# Shaping a nanobody against a thioredoxin family protein

How can one binding surface satisfy a histidine, several carboxylates and a few greasy side chains at once? Polar groups need partners to replace the water they give up, while nonpolar groups need a close fit. That is the problem posed by this site on a thioredoxin family protein from unclassified Pseudomonadota. The binder is a 120-residue nanobody.

Target sequence: MSFSYSMPTVTLILYTRKDCHLCEDMHYQLQELQRDYRFEIDLRDVDAHPDWTSAYSDKVPLLLAGSDEICRYFLDLEALKEHVLS

Starting nanobody: QVQLQESGGGLVQAGGSLRLSCAASGSISSILSVGWYRQAPGKQRELLASIIFDGITRYADSVKDRFTISRDNAKNTVYLQINSLKPEDTAVYYCNSATLTRSGGMEYYWGQGTQVTVSS

Predicted complex (target, then binder):
């Protein structure tokens, strides 16, 4: 089914690292949730940019909406819904 | 700090099974999750399964009908049961822990790996 209306799509930032199974788990969970909720995932490797490494290297996986932290390490479905259902 | 040691690999005929073990020592109460990976020659390491301390498990689609991850808290050991083995399952298998640091961050520790070789 295709809808013709335009709604702003929320982009969530997911900070990850190579060899991080919690990161892979959260990314997979978010991809499954995209079937039911409309959002985009901006997947970032914290080691690709010095500013990200400095800020986030021991906090991955870290899920943000803009400047708001949704959750880290494990997915918080209620917090996610608050950011993507508005 | 955490030390992980894999065991249980070996040579097995196609169709066979192995049970891999990941024994943890050190600051084991800080381990929040354990994952199993494998790496075949010339390929990237791939995540197969994970288990968090509340018991929730996850599997890669490619193995979810053949592999089972489980935990024995009394032995501080996480297992990977690998069934219906195929030659393409030949790889070094590694376990990896997600471990909470004293500062509230997260560090990931690797074992040394255990070789699984599947012959036809």
């Amino acid at each position: 089914m295709s809808f013709s209306y335009s709604m702003p799509t929320v982009t969530l930032i997911l900070y990850t690292r190579k060899d991080c199974h919690l990161c892979e788990d959260m990314h997979y969970q978010l991809q499954e949730l995209q079937r039911d909720y409309r959002f985009e995932i901006d997947l970032r490797d914290v080691d690709a940019h010095p500013d990200w490494t400095s800020a986030y290297s021991d906090k991955v996986p870290l899920l943000l909406a803009g400047s708001d932290e949704i959750c880290r390490y494990f997915l918080d479905l209620e917090a996610l819904k608050e950011h993507v259902l508005s | 700090q955490v030390q992980l040691q894999e065991s249980g690999g070996g040579l097995v005929q196609a169709g066979g099974s192995l049970r891999l073990s990941c024994a943890a020592s050190g600051s084991i109460s800080s381990i929040l999750s354990v994952g199993w990976y494998r790496q075949a020659p010339g390929k990237q390491r791939e995540l197969l399964a994970s288990i968090i301390f509340d018991g929730i498990t996850r599997y890669a689609d490619s193995v979810k009908d053949r592999f089972t991850i489980s935990r024995d808290n009394a032995k501080n050991t996480v297992y990977l049961q690998i069934n219906s083995l195929k030659p393409e399952d030949t790889a070094v298998y590694y376990c990896n822990s997600a471990t909470l640091t004293r500062s509230g961050g997260m560090e990931y520790y690797w074992g040394q790996g255990t070789q699984v070789t599947v012959s036809s």

Residues are numbered sequentially along each chain, not by an antibody scheme. Every structure and every change in binding described here comes from computation, and none from a laboratory measurement.

At the start, the nanobody's three binding loops (CDR1 to CDR3) and part of its framework meet target helix residues H21, L22, E24, D25 and Y28, along with loop residues D19, C20, D58, Y73 and F74. Each variant is built on the best design so far, called the reference, and compared with it. All substitutions are in the nanobody.

## G104I

What happens when a branched isoleucine replaces G104 in CDR3?

Prediction: The modelled interaction gets weaker. G104 hydrogen-bonds through its backbone to target Y73, whereas the variant has no reliable placement on the target. Glycine permits tight approaches and backbone angles that isoleucine resists, and either may matter here.

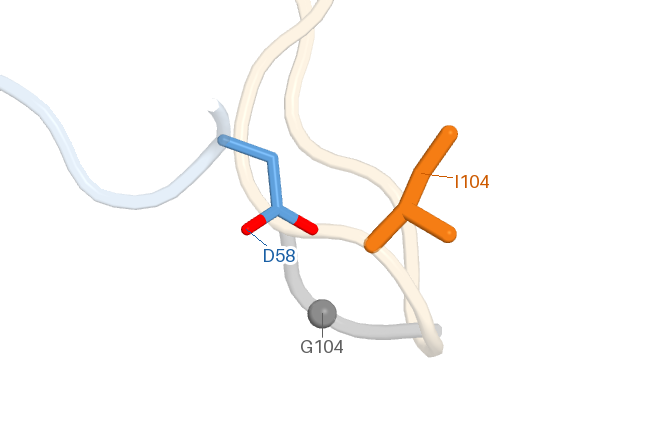
G104I overlaid on the reference pose near target D58, with the old side chain gray, the new one orange and target residues blue. Each close-up shows one of several predicted models, with close polar atoms joined by dashes; a bond that most other predictions lack is treated as absent in the text.

## G105P

How does proline fare at the next CDR3 position?

Prediction: G105P brings a predicted loss. The glycine only grazes target D58 and Y73, yet with proline the binding arrangement becomes uncertain. Its neighbours G104 and M106 both make backbone hydrogen bonds to the target, and a rigid ring between them could misalign that stretch.

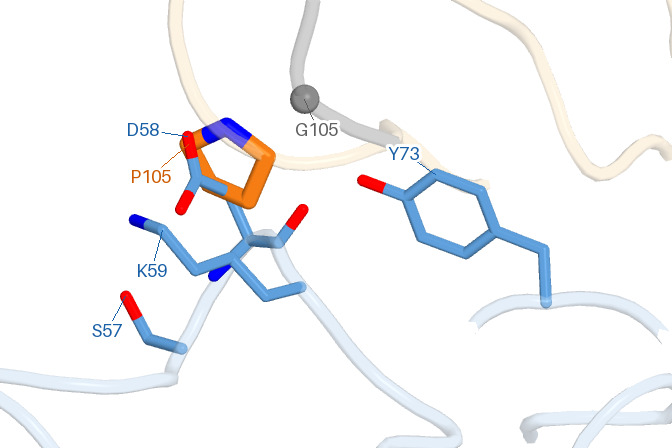
G105P overlaid on the reference pose, with target S57, D58, K59 and Y73.

## S50K

What does a lysine do in place of S50 in CDR2?

Prediction: This variant is expected to be a weaker binder. S50 rests against target H21 and hydrogen-bonds to target D25, and no dependable complex emerges with lysine. A positive charge could in principle pair with D25, but the long chain probably overshoots a gap that serine already spans.

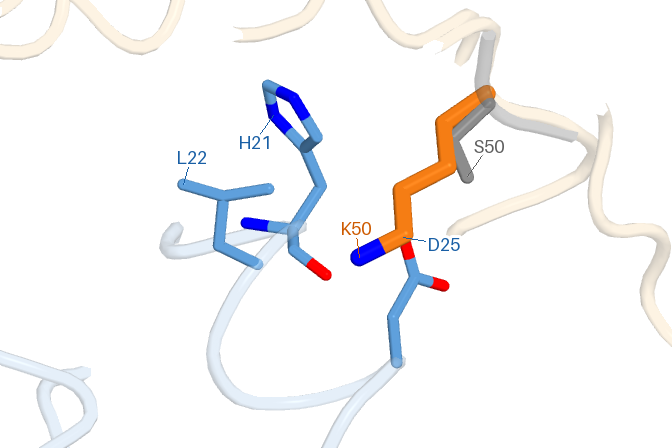
S50K overlaid on the reference pose, with target H21, L22 and D25.

## G35M and G104A

Suppose G35 in CDR1 becomes methionine while G104 becomes alanine. What follows?

Prediction: Together they give a predicted loss. In the reference, G35 brushes target H21 and G104 bonds to target Y73, but the variant's placement is unresolved. Both substitutions add atoms where there was no side chain, and their effects cannot be separated.

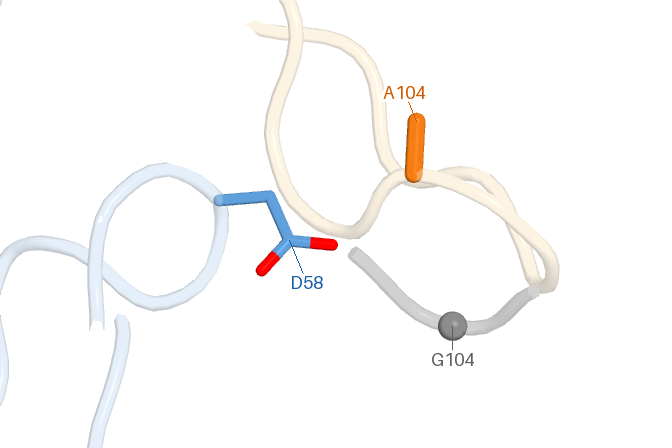
G104A from the double variant, overlaid on the reference pose near target D58.

## G35Q

How does the design respond to glutamine alone at position 35?

Prediction: Modelled binding weakens. An amide could hydrogen-bond to a histidine, but the glycine's light contact with target H21 gives way to a complex too uncertain to interpret. The glycine may contribute mainly by leaving room for the histidine ring.

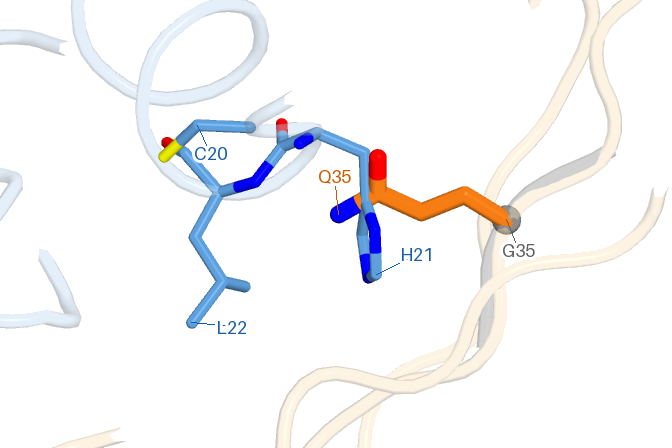
G35Q overlaid on the reference pose, with target C20, H21 and L22.

## N96Y

What if N96, at the base of CDR3, becomes tyrosine?

Prediction: The result is a predicted loss. N96 hydrogen-bonds to target H21, and the tyrosine variant finds no convincing fit. Tyrosine can form hydrogen bonds too, but its hydroxyl sits at the far end of a bulky ring, probably poorly placed for so close a partner.

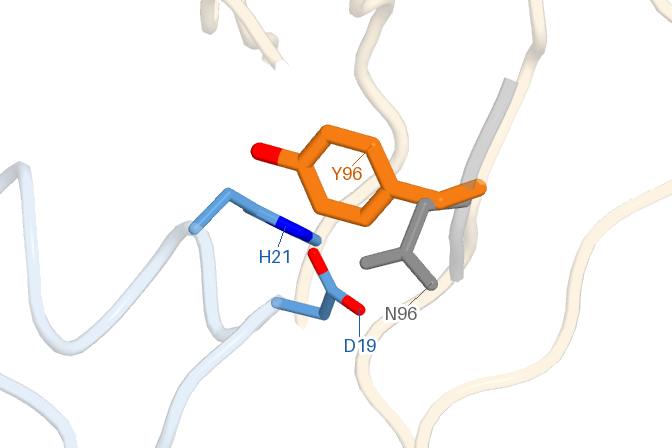
N96Y overlaid on the reference pose, with target D19 and H21.

## S50T and Y108F

What comes of adding a methyl group at position 50 in CDR2 and removing a hydroxyl at position 108 in CDR3?

Prediction: The modelled interaction gets stronger, and this variant becomes the reference. T50 keeps serine's contact with target H21 and its hydrogen bond to target D25, and now also packs against D25. F108 keeps tyrosine's contacts with target C20 and H21 and adds L22. Both seem to tighten the fit while preserving the useful chemistry, though neither can be credited alone.

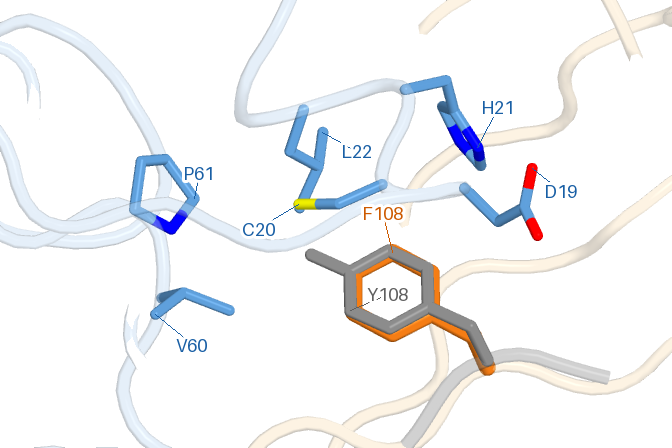
Y108F from the double variant, with target residues including C20, H21 and L22.

## R58K

How does exchanging one positive residue for another play out at CDR2 position 58?

Prediction: R58K causes a large predicted loss. The nanobody's R58 forms a salt bridge with target D25 and lies against D25 and Y28, while the lysine variant cannot be placed with confidence. Charge alone appears insufficient. Lysine lacks arginine's flat end group, which can hydrogen-bond in several directions.

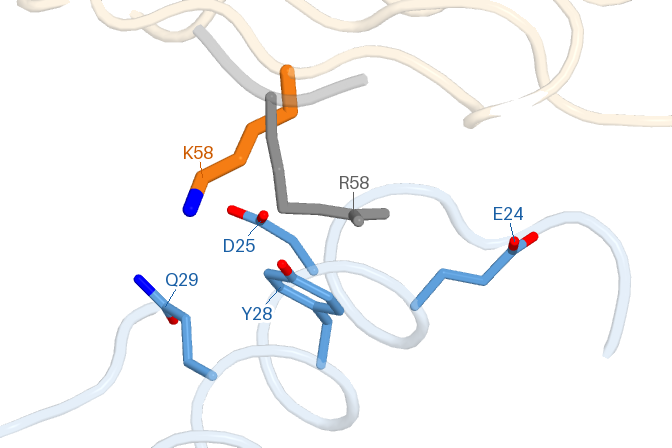
R58K, with target E24, D25, Y28 and Q29.

## G35Y

What is the effect of an aromatic ring at CDR1 position 35?

Prediction: G35Y is expected to be a much weaker binder. Where glycine just reaches target H21, tyrosine leaves no trustworthy binding arrangement. Aromatic rings can stack with histidine, but only if there is space, and this position seems to offer very little.

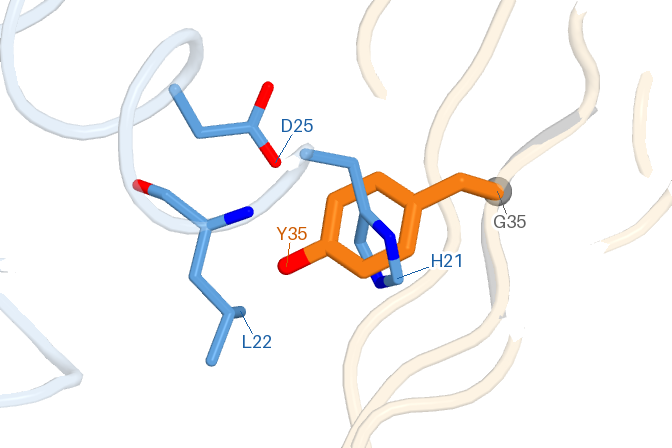
G35Y overlaid on the reference pose, with target H21, L22 and D25.

## I52F and F108K

Where does the design go with phenylalanine at CDR2 position 52 and lysine at CDR3 position 108?

Prediction: The modelled interaction gets far weaker. In the reference, I52 leans on target F74 and F108 covers target C20, H21 and L22, but the variant's position is uncertain. Putting a charge on that largely nonpolar patch is a plausible cost, although the new ring at 52 could also be responsible.

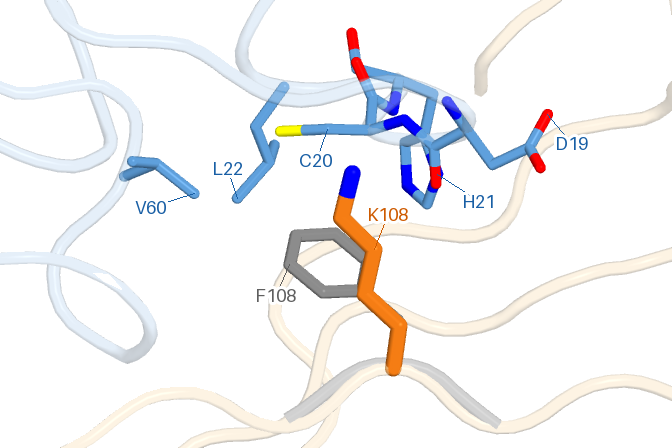
F108K from the double variant, overlaid on the reference pose with target D19, C20, H21, L22 and V60.

## I52R

And what about arginine alone at position 52?

Prediction: I52R yields a predicted gain and joins T50 and F108 in the reference. Arginine packs against target F74, as isoleucine does. Its long chain and flat, positive tip suit an aromatic surface, so a cation–π attraction is possible, though not established. Elsewhere, the backbone of nanobody S33 gains a hydrogen bond to target H21, and framework R45 forms a salt bridge with target D19. Some of the benefit may therefore be indirect.

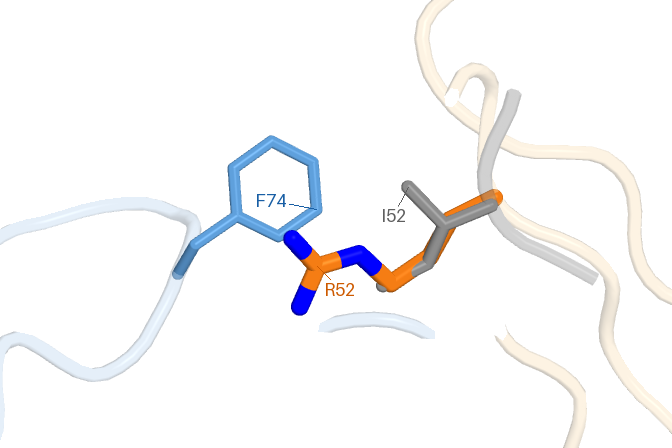
I52R beside target F74.

## G35P

What does the compact ring of proline do at position 35?

Prediction: There is a large predicted loss. The glycine's glancing contact with target H21 is replaced by an ill-defined complex. Proline restricts the backbone as well as taking up space. Every replacement tried here appears in a variant with weaker modelled binding, which suggests that having no side chain is the useful property.

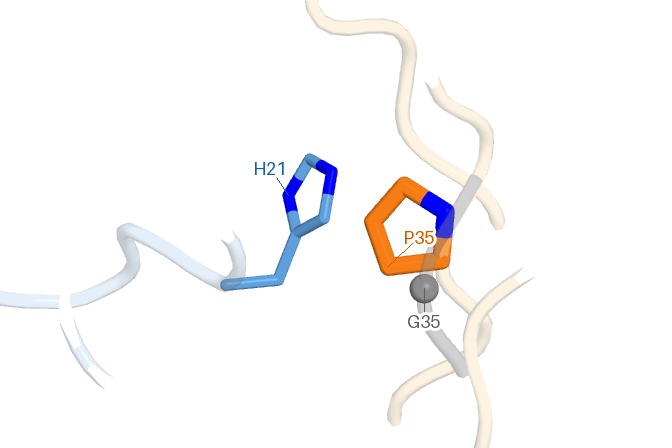
G35P beside target H21.

## V34A

How does trimming V34 in CDR1 to alanine affect the design?

Prediction: Modelled binding drops sharply. Valine and alanine both make only marginal contact with target H21. Nanobody S33 trades its backbone hydrogen bond to H21 for packing, and framework Y37 gains a hydrogen bond to target E24. These shifts do not explain so large a loss. Valine may instead support the loop from within the nanobody.

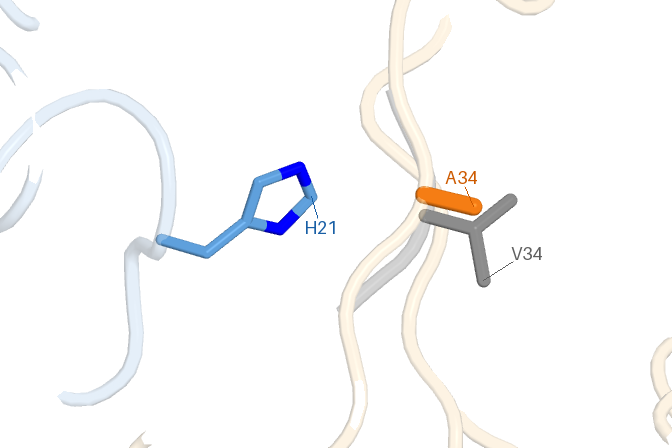
V34A beside target H21.

## R58Q

What happens with neutral glutamine at CDR2 position 58?

Prediction: R58Q is expected to be a stronger binder and is carried forward. The salt bridge to target D25 goes, as does this residue's packing on target Y28. In exchange, Q58 hydrogen-bonds to D25, including its backbone, and to target Q29, packing against both. Framework D61 picks up a hydrogen bond to Y28.

Like arginine and unlike lysine, glutamine ends in a flat group with several hydrogen-bonding directions, so geometry may count for more than charge here. Nanobody S33 and Y37 shift just as they do with V34A, so those shifts alone cannot account for either outcome.

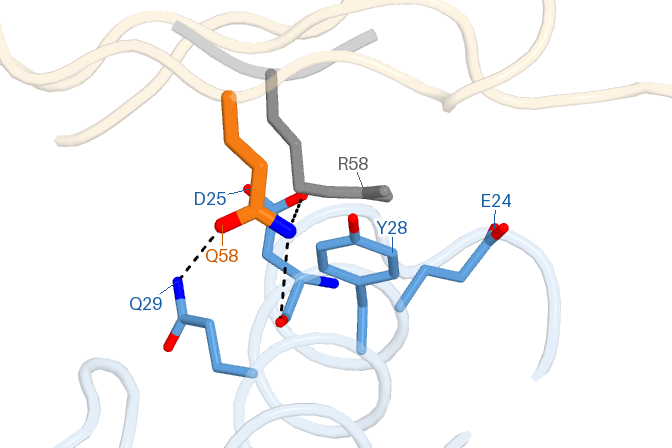
R58Q, with target E24, D25, Y28 and Q29.

## S33R

What does arginine bring to CDR1 position 33?

Prediction: The modelled interaction becomes much weaker. S33 sits against target H21 and hydrogen-bonds to it, whereas the arginine variant has no well-supported placement. A small hydroxyl fits close to the histidine, and a long, charged side chain probably crowds it.

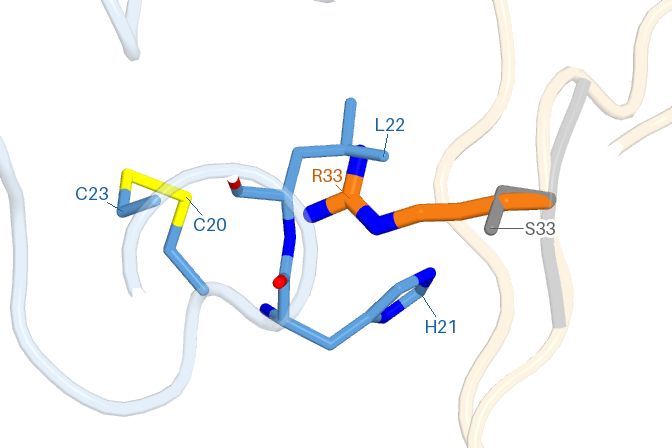
S33R overlaid on the reference pose, with target C20, H21, L22 and C23.

## F108I

How does an aliphatic side chain compare with the aromatic one at CDR3 position 108?

Prediction: F108I leads to a large predicted loss. Phenylalanine reaches target C20, H21 and L22, but isoleucine retains only C20. Nanobody M106 also loses contact with L22, and Q58 loses its hydrogen bonds to target D25. New contacts from nanobody L32 to target Y73, and from S33 to H21 and L22, apparently do not compensate. The ring's breadth seems to matter beyond its hydrophobicity.

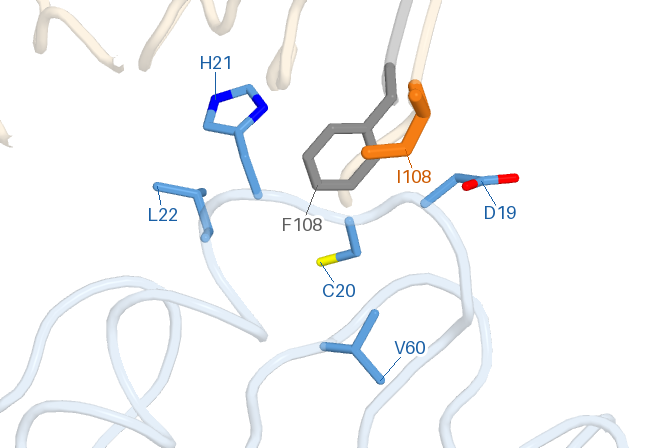
F108I, with target D19, C20, H21, L22 and V60.

## F53Y

What does an added hydroxyl do at CDR2 position 53?

Prediction: Modelled binding is essentially unchanged, so the reference keeps F53. Phenylalanine only skims target F74, while tyrosine packs against it. A closer contact in a structure need not mean a better predicted interaction.

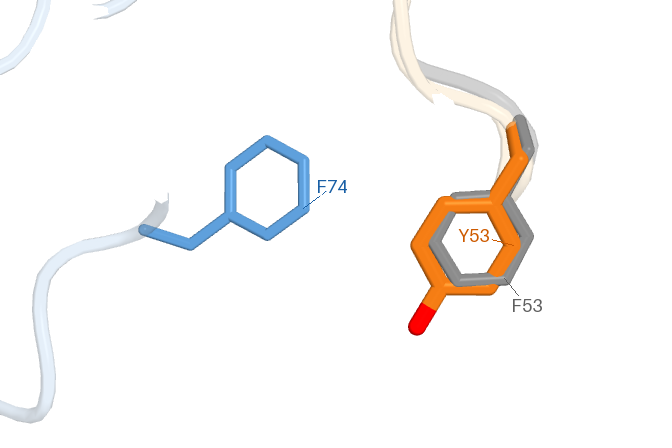
F53Y beside target F74.

## N96D

What follows when the amide at CDR3 position 96 becomes a carboxylate?

Prediction: N96D produces a predicted gain and becomes the reference. D96 keeps the hydrogen bond to target H21 and now packs against it too, while nanobody Y37 loses its hydrogen bond to target E24. Unlike tyrosine, aspartate preserves asparagine's size. Its carboxylate is also a strong acceptor for a histidine NH, which may explain the gain, especially if H21 carries some positive charge.

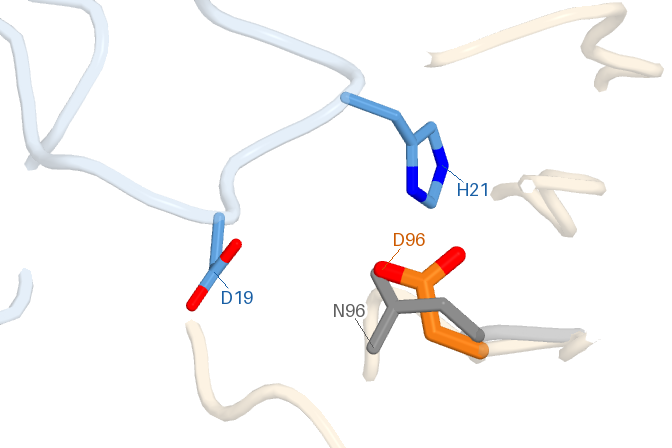
N96D, with target D19 and H21.

## The resulting design

The best design overall carries S50T, I52R, R58Q, N96D and Y108F. It is expected to be a much stronger binder than the starting nanobody, and its interface is modelled with confidence.

Final nanobody: QVQLQESGGGLVQAGGSLRLSCAASGSISSILSVGWYRQAPGKQRELLATIRFDGITQYADSVKDRFTISRDNAKNTVYLQINSLKPEDTAVYYCDSATLTRSGGMEFYWGQGTQVTVSS

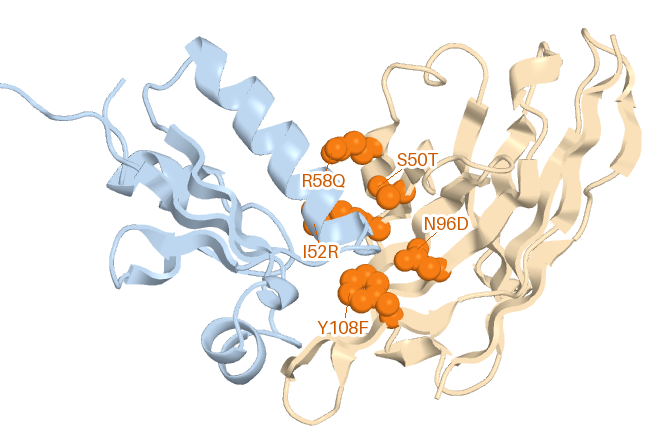
The whole final complex, with the target pale blue, the nanobody pale orange and side chains that differ from the start as orange spheres.

## What this target wants from a binder

The predictions favor a close-fitting pocket around target H21. Nanobody S33 and D96 supply short hydrogen-bonding groups, Y37 bonds to the histidine's backbone, L47 and T50 pack against it, and G35 appears to leave it room. Beside it, an aromatic ring at nanobody position 108 covers target C20, H21 and L22, with A98 and M106 also resting on L22.

Along the helix, they favor neutral hydrogen-bonding partners for target D25: a small hydroxyl at nanobody position 50 and an amide at 58 that also reaches target Q29. Framework D61 and W110 meet target Y28 and D19, respectively. Target F74 is served by nanobody L32 and by arginine at 52, while the backbones of nanobody G104 and M106 engage target Y73 and D58.

They disfavor bulky side chains at nanobody positions 33 and 96, any replacement tried for G35, lysine at 50 or 58, and loss of the ring at 108. They also argue for keeping V34, G104 and G105, which may hold the loops in shape even though they offer little side-chain contact with the target.